# Editing a minibinder against a WYL domain protein

The target is a WYL domain-containing protein from Actinomycetes.

Target sequence: MTEVSARTWRFRRREAPDAAAHVQEGVASRVYPHQARFLVHAPAGTVRTQISGSAAVVRPRDDERCEVLSGAGNLDAVLMYVLLLGHDFEVLDPPELGRRCRALATRLRSAAARKH

Starting binder: HVIRVPRRRGTPLFRRFRAAVDRDAAEYEAAVRRGGAANPAEFFDRIFTPENRDLMAELLAEALS

Predicted starting complex, target first:
Amino acid sequence: MTEVSARTWRFRRREAPDAAAHVQEGVASRVYPHQARFLVHAPAGTVRTQISGSAAVVRPRDDERCEVLSGAGNLDAVLMYVLLLGHDFEVLDPPELGRRCRALATRLRSAAARKH
Amino acid sequence: HVIRVPRRRGTPLFRRFRAAVDRDAAEYEAAVRRGGAANPAEFFDRIFTPENRDLMAELLAEALS
Repeated sequence: MTEVSARTWRFRRREAPDAAAHVQEGVASRVYPHQARFLVHAPAGTVRTQISGSAAVVRPRDDERCEVLSGAGNLDAVLMYVLLLGHDFEVLDPPELGRRCRALATRLRSAAARKH
Repeated sequence: HVIRVPRRRGTPLFRRFRAAVDRDAAEYEAAVRRGGAANPAEFFDRIFTPENRDLMAELLAEALS
């Protein structure tokens, strides 16, 4: 283990109180110019073990799915992070992010030096 | 519209994507240890590189096919 770091302090996960979750959700939604919501097809408890610190707010939707909210200066970066979670997902907001995902895939297929 | 992510750690493309993002995340964490301010929004912006964007697009194309 390297030197003590901020990530080391975040390794020990505490049970998040409901009040803390509300405050974090409000701050994340209002501070950043871009917000995204995803429906992730995995239980909230599972996803919470994968997300460090205050990178996103995780809210249960039902026993098998959760919503992940995050804001950033670049929504594509948030999309990359959600892809890293490794679960199937849907883009709930903004709808333009869903279209952007499809446009990025199409553009890469067209422009990349692929066999087609 | 459900985006199906390839099974984690089971495909070469996903492993390359994970490795590239982990590398850039480690560089951000190292910069924070050297005295940079911790900022979750900057973490996301830091990992968004042209290489990682291209890998993400390949994963999305695979998932949507």

All structures and binding outcomes here come from computation, not measurement.

## 1. R18->S + L60->V

These edits shorten side chains in binder helices 1 and 3. The starting design, our baseline, has no reliable placement on the target, so its contacts are unknown. The pair leaves a weaker predicted binder. It too lacks a reliable placement, so contacts cannot explain the loss.

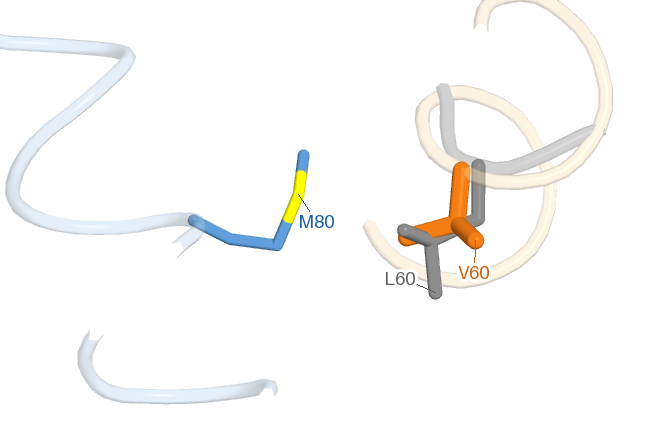
L60->V near target M80, with the old side chain gray, the new one orange and target residues blue. In every panel, a dashed line is a polar contact in that particular model; the text follows the consensus of the predictions, so the two can differ.

## 2. V2->D + F48->K + A57->M

Two hydrophobic loop residues gain charges and a helix 3 alanine grows, all without known contacts. Relative to the baseline, this mutant is predicted to bind worse. Its position stays uncertain, and no single edit can be blamed.

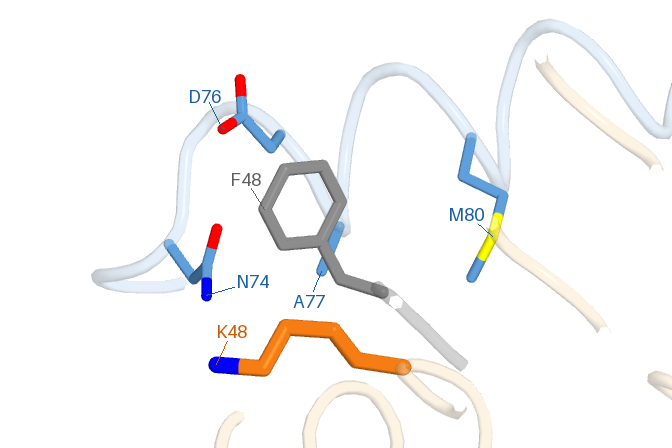
F48->K beside target N74, D76, A77 and M80.

## 3. H1->Q

The binder's first residue, with no established partner, trades its ring for an amide. The predicted binding call is no change. Docking remains unresolved, and the baseline stays.

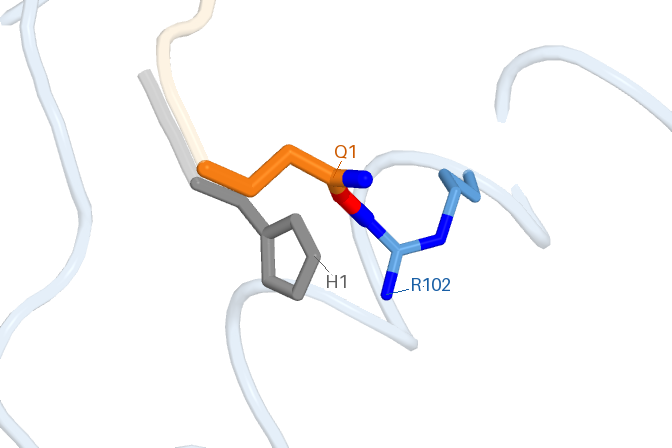
H1->Q beside target R102.

## 4. F14->M

In helix 1, a flexible side chain replaces an aromatic one whose contacts are unknown. Following this edit, the target is expected to be bound about as well as before. M14 grazes target L83, perhaps too lightly to matter, and is not kept.

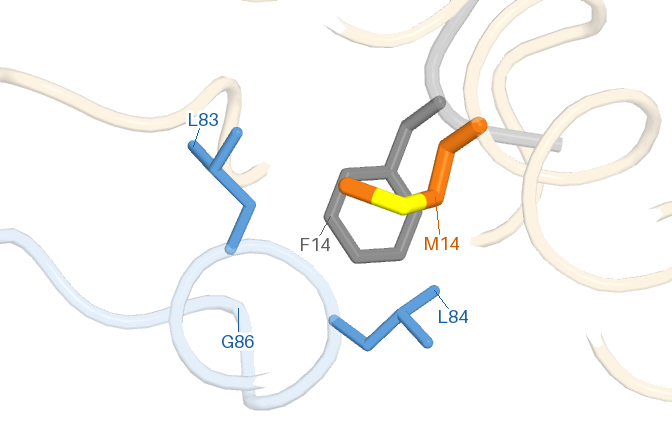
F14->M beside target L83, L84 and G86.

## 5. H1->Q + F44->M

The terminal glutamine returns with a methionine in helix 2; neither old residue has an assigned partner. The pair leaves an about equally good predicted binder. Q1 hydrogen-bonds to target R102 and M44 rests on target A77, without evident benefit, so neither is adopted.

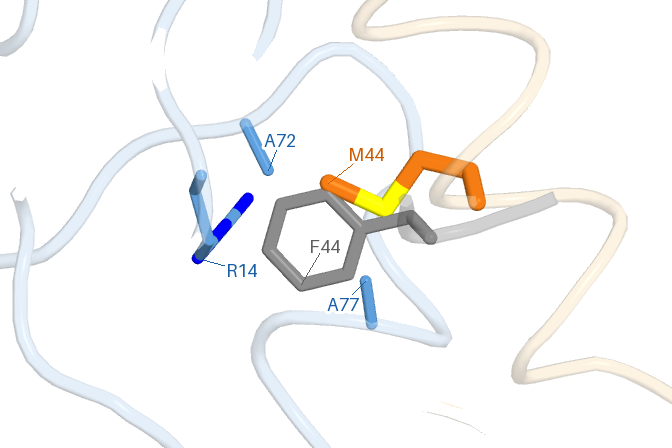
F44->M near target R14, A72 and A77.

## 6. F17->K + E29->R

Helix 1 gains positive charges in place of a ring and an acid, both with unknown contacts. This mutant is expected to bind worse than the baseline. No dependable complex emerges to show why.

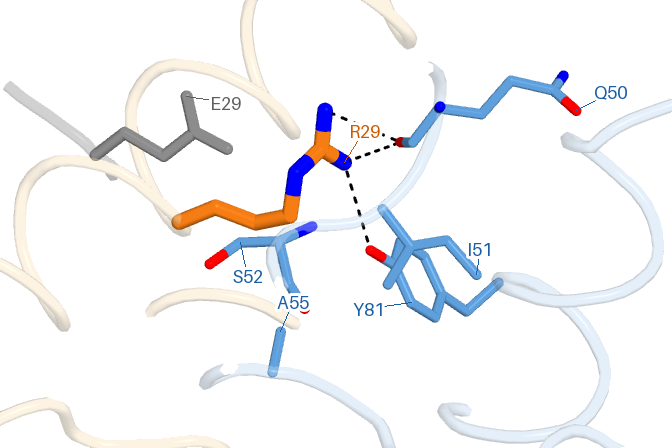
E29->R near target Q50, I51, S52, A55 and Y81.

## 7. F44->L + E58->Q

Helix 2 loses a ring and helix 3 a charge, again without known partners. The computed binding call is no change. The mutant's placement is also uncertain, and the baseline stands.

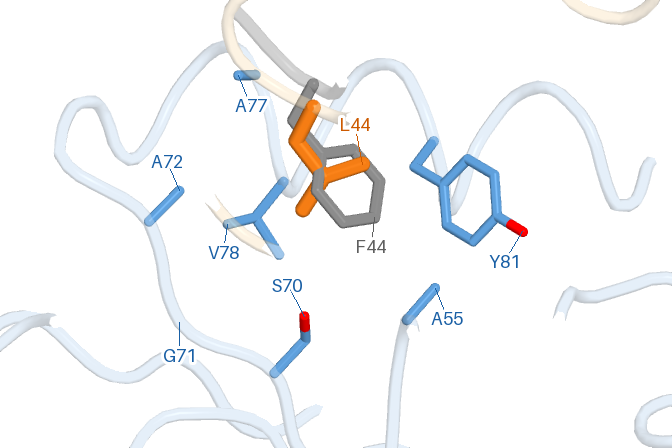
F44->L among target A72, A77, V78 and Y81.

## 8. F14->W

Binder F14, still without defined contacts, becomes a larger aromatic. The target is predicted to be bound about as well as by the baseline. The added bulk does not settle the docking and is dropped.

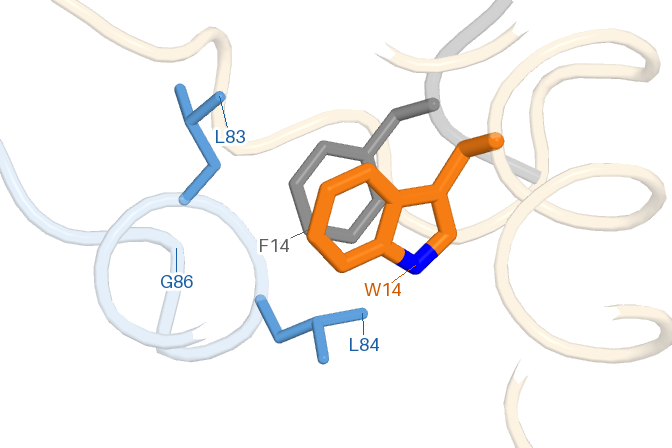
F14->W beside target L83, L84 and G86.

## 9. P6->S + F14->H

A proline in the binder's opening loop and the helix 1 ring, neither with known contacts, both become more polar. This leaves a stronger predicted binder, which becomes the baseline.

S6 hydrogen-bonds to target D88 through both backbone and side chain, while H14 only brushes target L84 and G86. Serine offers a backbone NH and a hydroxyl that proline lacks, which plausibly anchors the loop, though the edits are not separated.

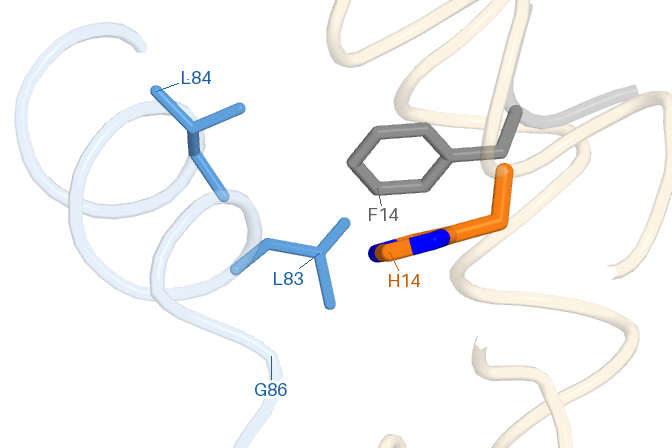
F14->H beside target L83, L84 and G86.

## 10. H14->F + E29->Y + E62->R

Binder H14 skims target L84 and G86; E29 in helix 1 and E62 in helix 3 have no lasting partners. Relative to the baseline, the mutant is predicted to bind better, and all three edits carry forward.

The restored F14 packs against target L84 and G86, Y29 grazes target W9, and R62 stays free. Binder R9 also reaches target G86, while binder V5 loses target L83 and binder A61 loses its hydrogen bond to target R109. Better hydrophobic packing at 14 is a plausible but unisolated cause.

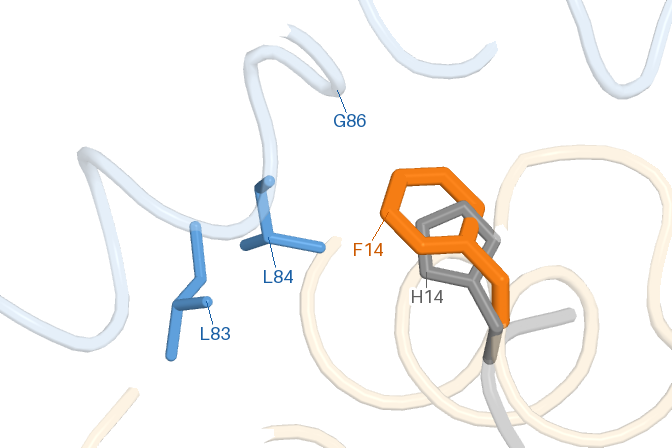
H14->F beside target L83, L84 and G86.

## 11. R33->D

This reverses a helix 1 charge that has no persistent target contact. The predicted binding call is no change. D33 only just reaches target R13, suggesting a peripheral position, and is not retained.

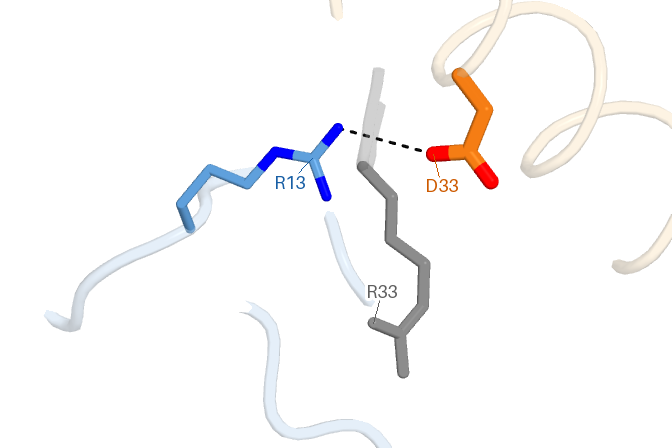
R33->D near target R13.

## 12. V2->K + F17->Q + F43->R

Binder V2 lies against target H41 and E90, F17 against target M80 and L84, and F43, in helix 2, against target Y81. Following these edits, the target is predicted to be bound far worse. The binder no longer docks reliably, probably because polar side chains replace hydrophobic packing at several places at once.

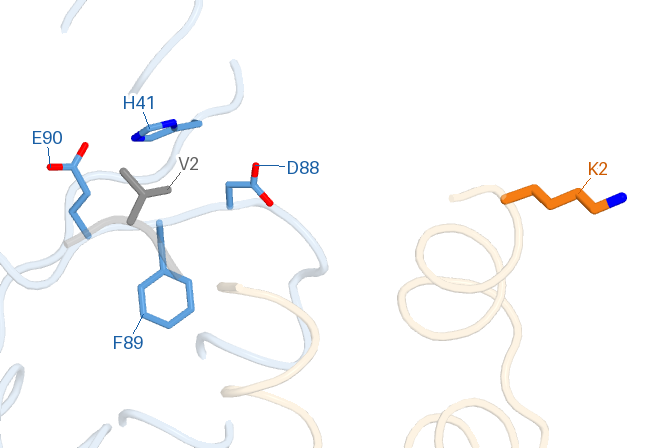
V2->K overlaid beside target H41, D88, F89 and E90.

## 13. F48->Q

Binder F48, in the loop after helix 2, covers target N74, D76, A77 and M80. The edit leaves a stronger predicted binder and joins the baseline.

Q48 hydrogen-bonds to target N74 and packs against it and A77. In binder helix 3, R53 gains a salt bridge to target D76, M56 meets that same residue, and A57 meets target L104; binder V5 loses target H87. A neutral amide probably suits this polar edge better than a ring, and may let helix 3 settle closer.

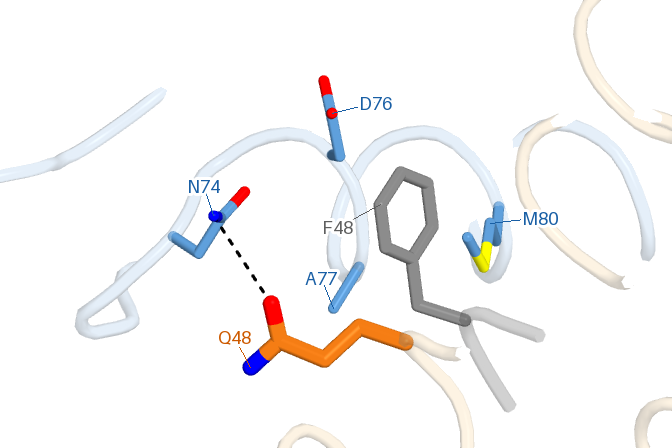
F48->Q beside target N74, D76, A77 and M80.

## 14. F17->L + Y29->Q

Binder F17 sits on target M80, L83 and L84, while Y29 brushes target W9. The mutant is expected to bind about the same, so the baseline stays.

L17 keeps target M80 and L84, and Q29 has no stable partner. Binder V5 picks up target L83 and binder V21 target M80. Position 17 seems to need hydrophobicity more than a ring.

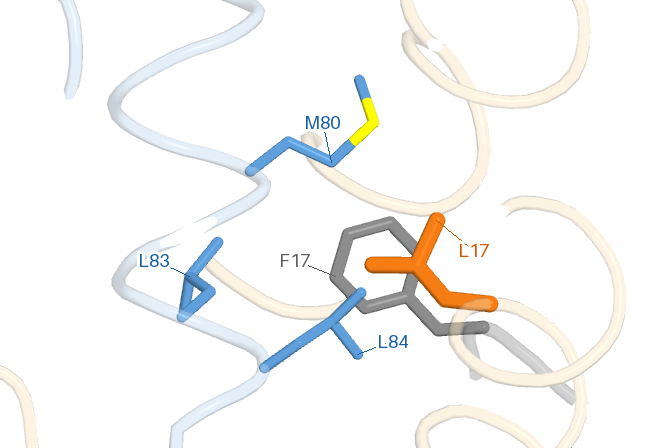
F17->L beside target M80, L83 and L84.

## 15. I3->F + E58->Y

Binder I3, in the opening loop, pairs its backbone with target strand residue F89 and packs against F89 and C101. Binder E58 grazes target L108. The computed binding call is a loss.

F3 retains those contacts and Y58 packs on target L108, but the binder shifts. Its V5 gains target H87, while its H1, V2 and P40 lose target R102, H41 and A55, respectively. The added bulk may disturb the wider fit.

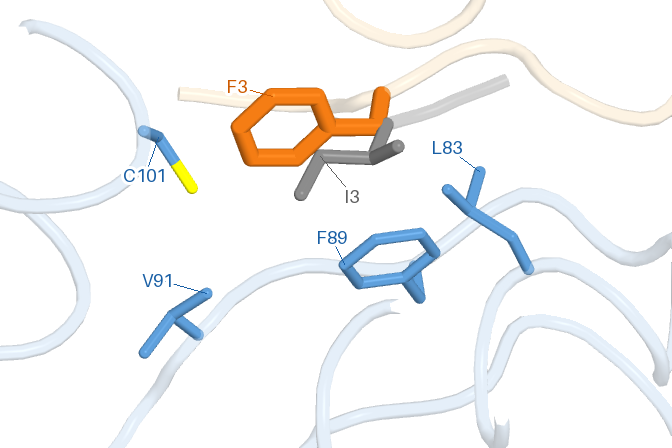
I3->F among target L83, F89, V91 and C101.

## 16. H1->Q + D24->S

Binder H1 rests on target R102; D24, in helix 1, has no lasting contact. Following these edits, the target is predicted to be bound better, and both enter the baseline.

Q1 only brushes target F89, E90 and R102, S24 stays free, and binder E58 now packs on target L108. These contacts hardly explain the gain. H1->Q made little difference in the starting design, but that different background cannot establish S24 as the cause.

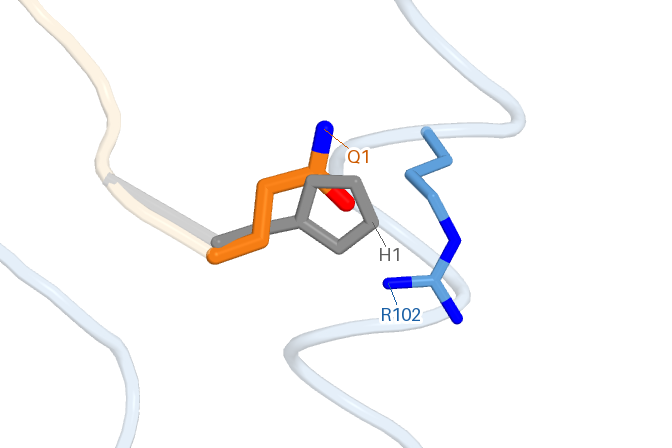
H1->Q beside target R102.

## 17. N52->V + L60->F + L64->V

Along binder helix 3, N52 touches target M80, L60 touches target L83, C101 and L104, and L64 touches target C101 and R102. These edits leave a far weaker predicted binder.

V52 scarcely reaches target M80, F60 adds target L79, and V64 loses its partners. The binder shifts, gaining contacts with target H87, N74 and M80, but its I3 leaves target C101 and its R18 leaves target L84. Extra bulk at 60 and shorter reach at 64 may misalign the helix; valine also favors helices less than leucine does.

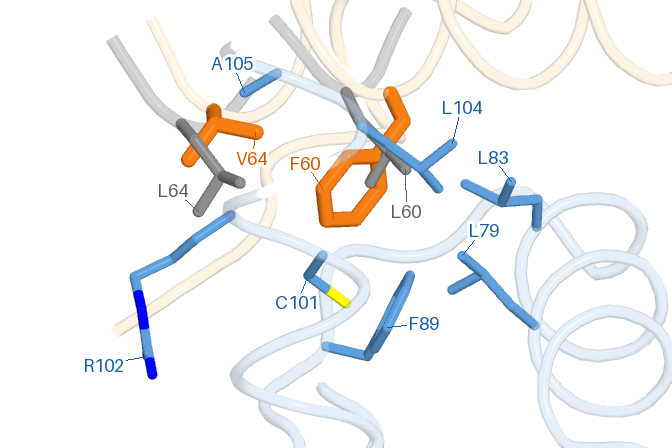
L60->F + L64->V among target L79, L83, C101, R102 and L104.

## 18. F14->M + F17->E

Binder F14 covers target L84 and G86, and F17 covers target M80, L83 and L84. Relative to the baseline, this mutant is predicted to bind far worse. Reliable docking disappears. Burying an acid on a hydrophobic patch is the likeliest cost, since lysine and glutamine at 17 also appear in losing mutants, though never alone.

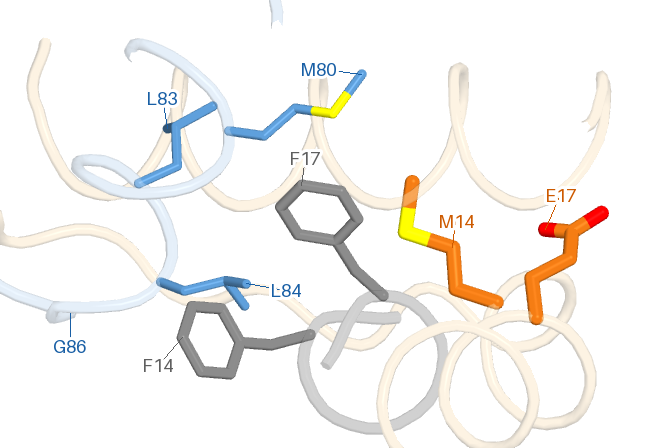
F14->M + F17->E overlaid beside target M80, L83, L84 and G86.

## What the predictions favor

The best design is mutant 16, carrying H1->Q + P6->S + D24->S + E29->Y + F48->Q + E62->R. It has a confidently modelled interface and is predicted to bind far better than the start.

Final binder: QVIRVSRRRGTPLFRRFRAAVDRSAAEYYAAVRRGGAANPAEFFDRIQTPENRDLMAELLARALS

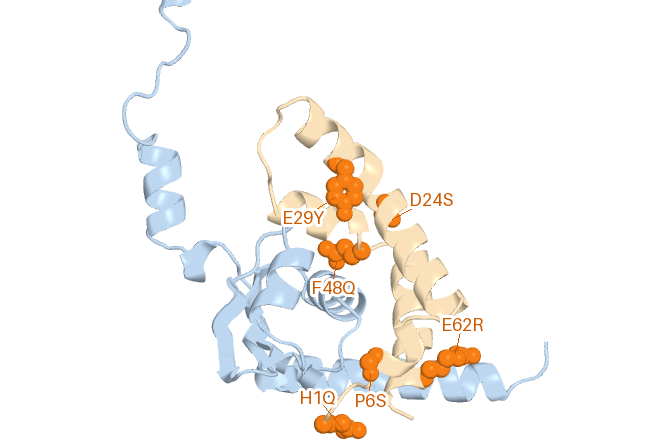
The final complex, with the target pale blue, the binder pale orange and side chains that differ from the start as orange spheres.

The predictions favor hydrophobic coverage of the target helix bearing A77, M80, Y81, L83 and L84. Binder F14, F17, F43, F44, I47 and M56 supply it, with leucine apparently tolerated at 17. Binder L60 and L64 extend the packing to the target helix bearing C101 and L104.

Around that core, the models favor matched polar groups: binder Q48 at target N74, R53 at target D76, and S6 at target D88, with binder I3 pairing its backbone with target F89. Of these residues, only Q48 has its benefit isolated.

The predictions argue against polar or charged residues at binder positions 2, 17 and 43, added bulk at 3 and 60, and shortening 64. Each warning comes from combined edits, so individual blame remains uncertain.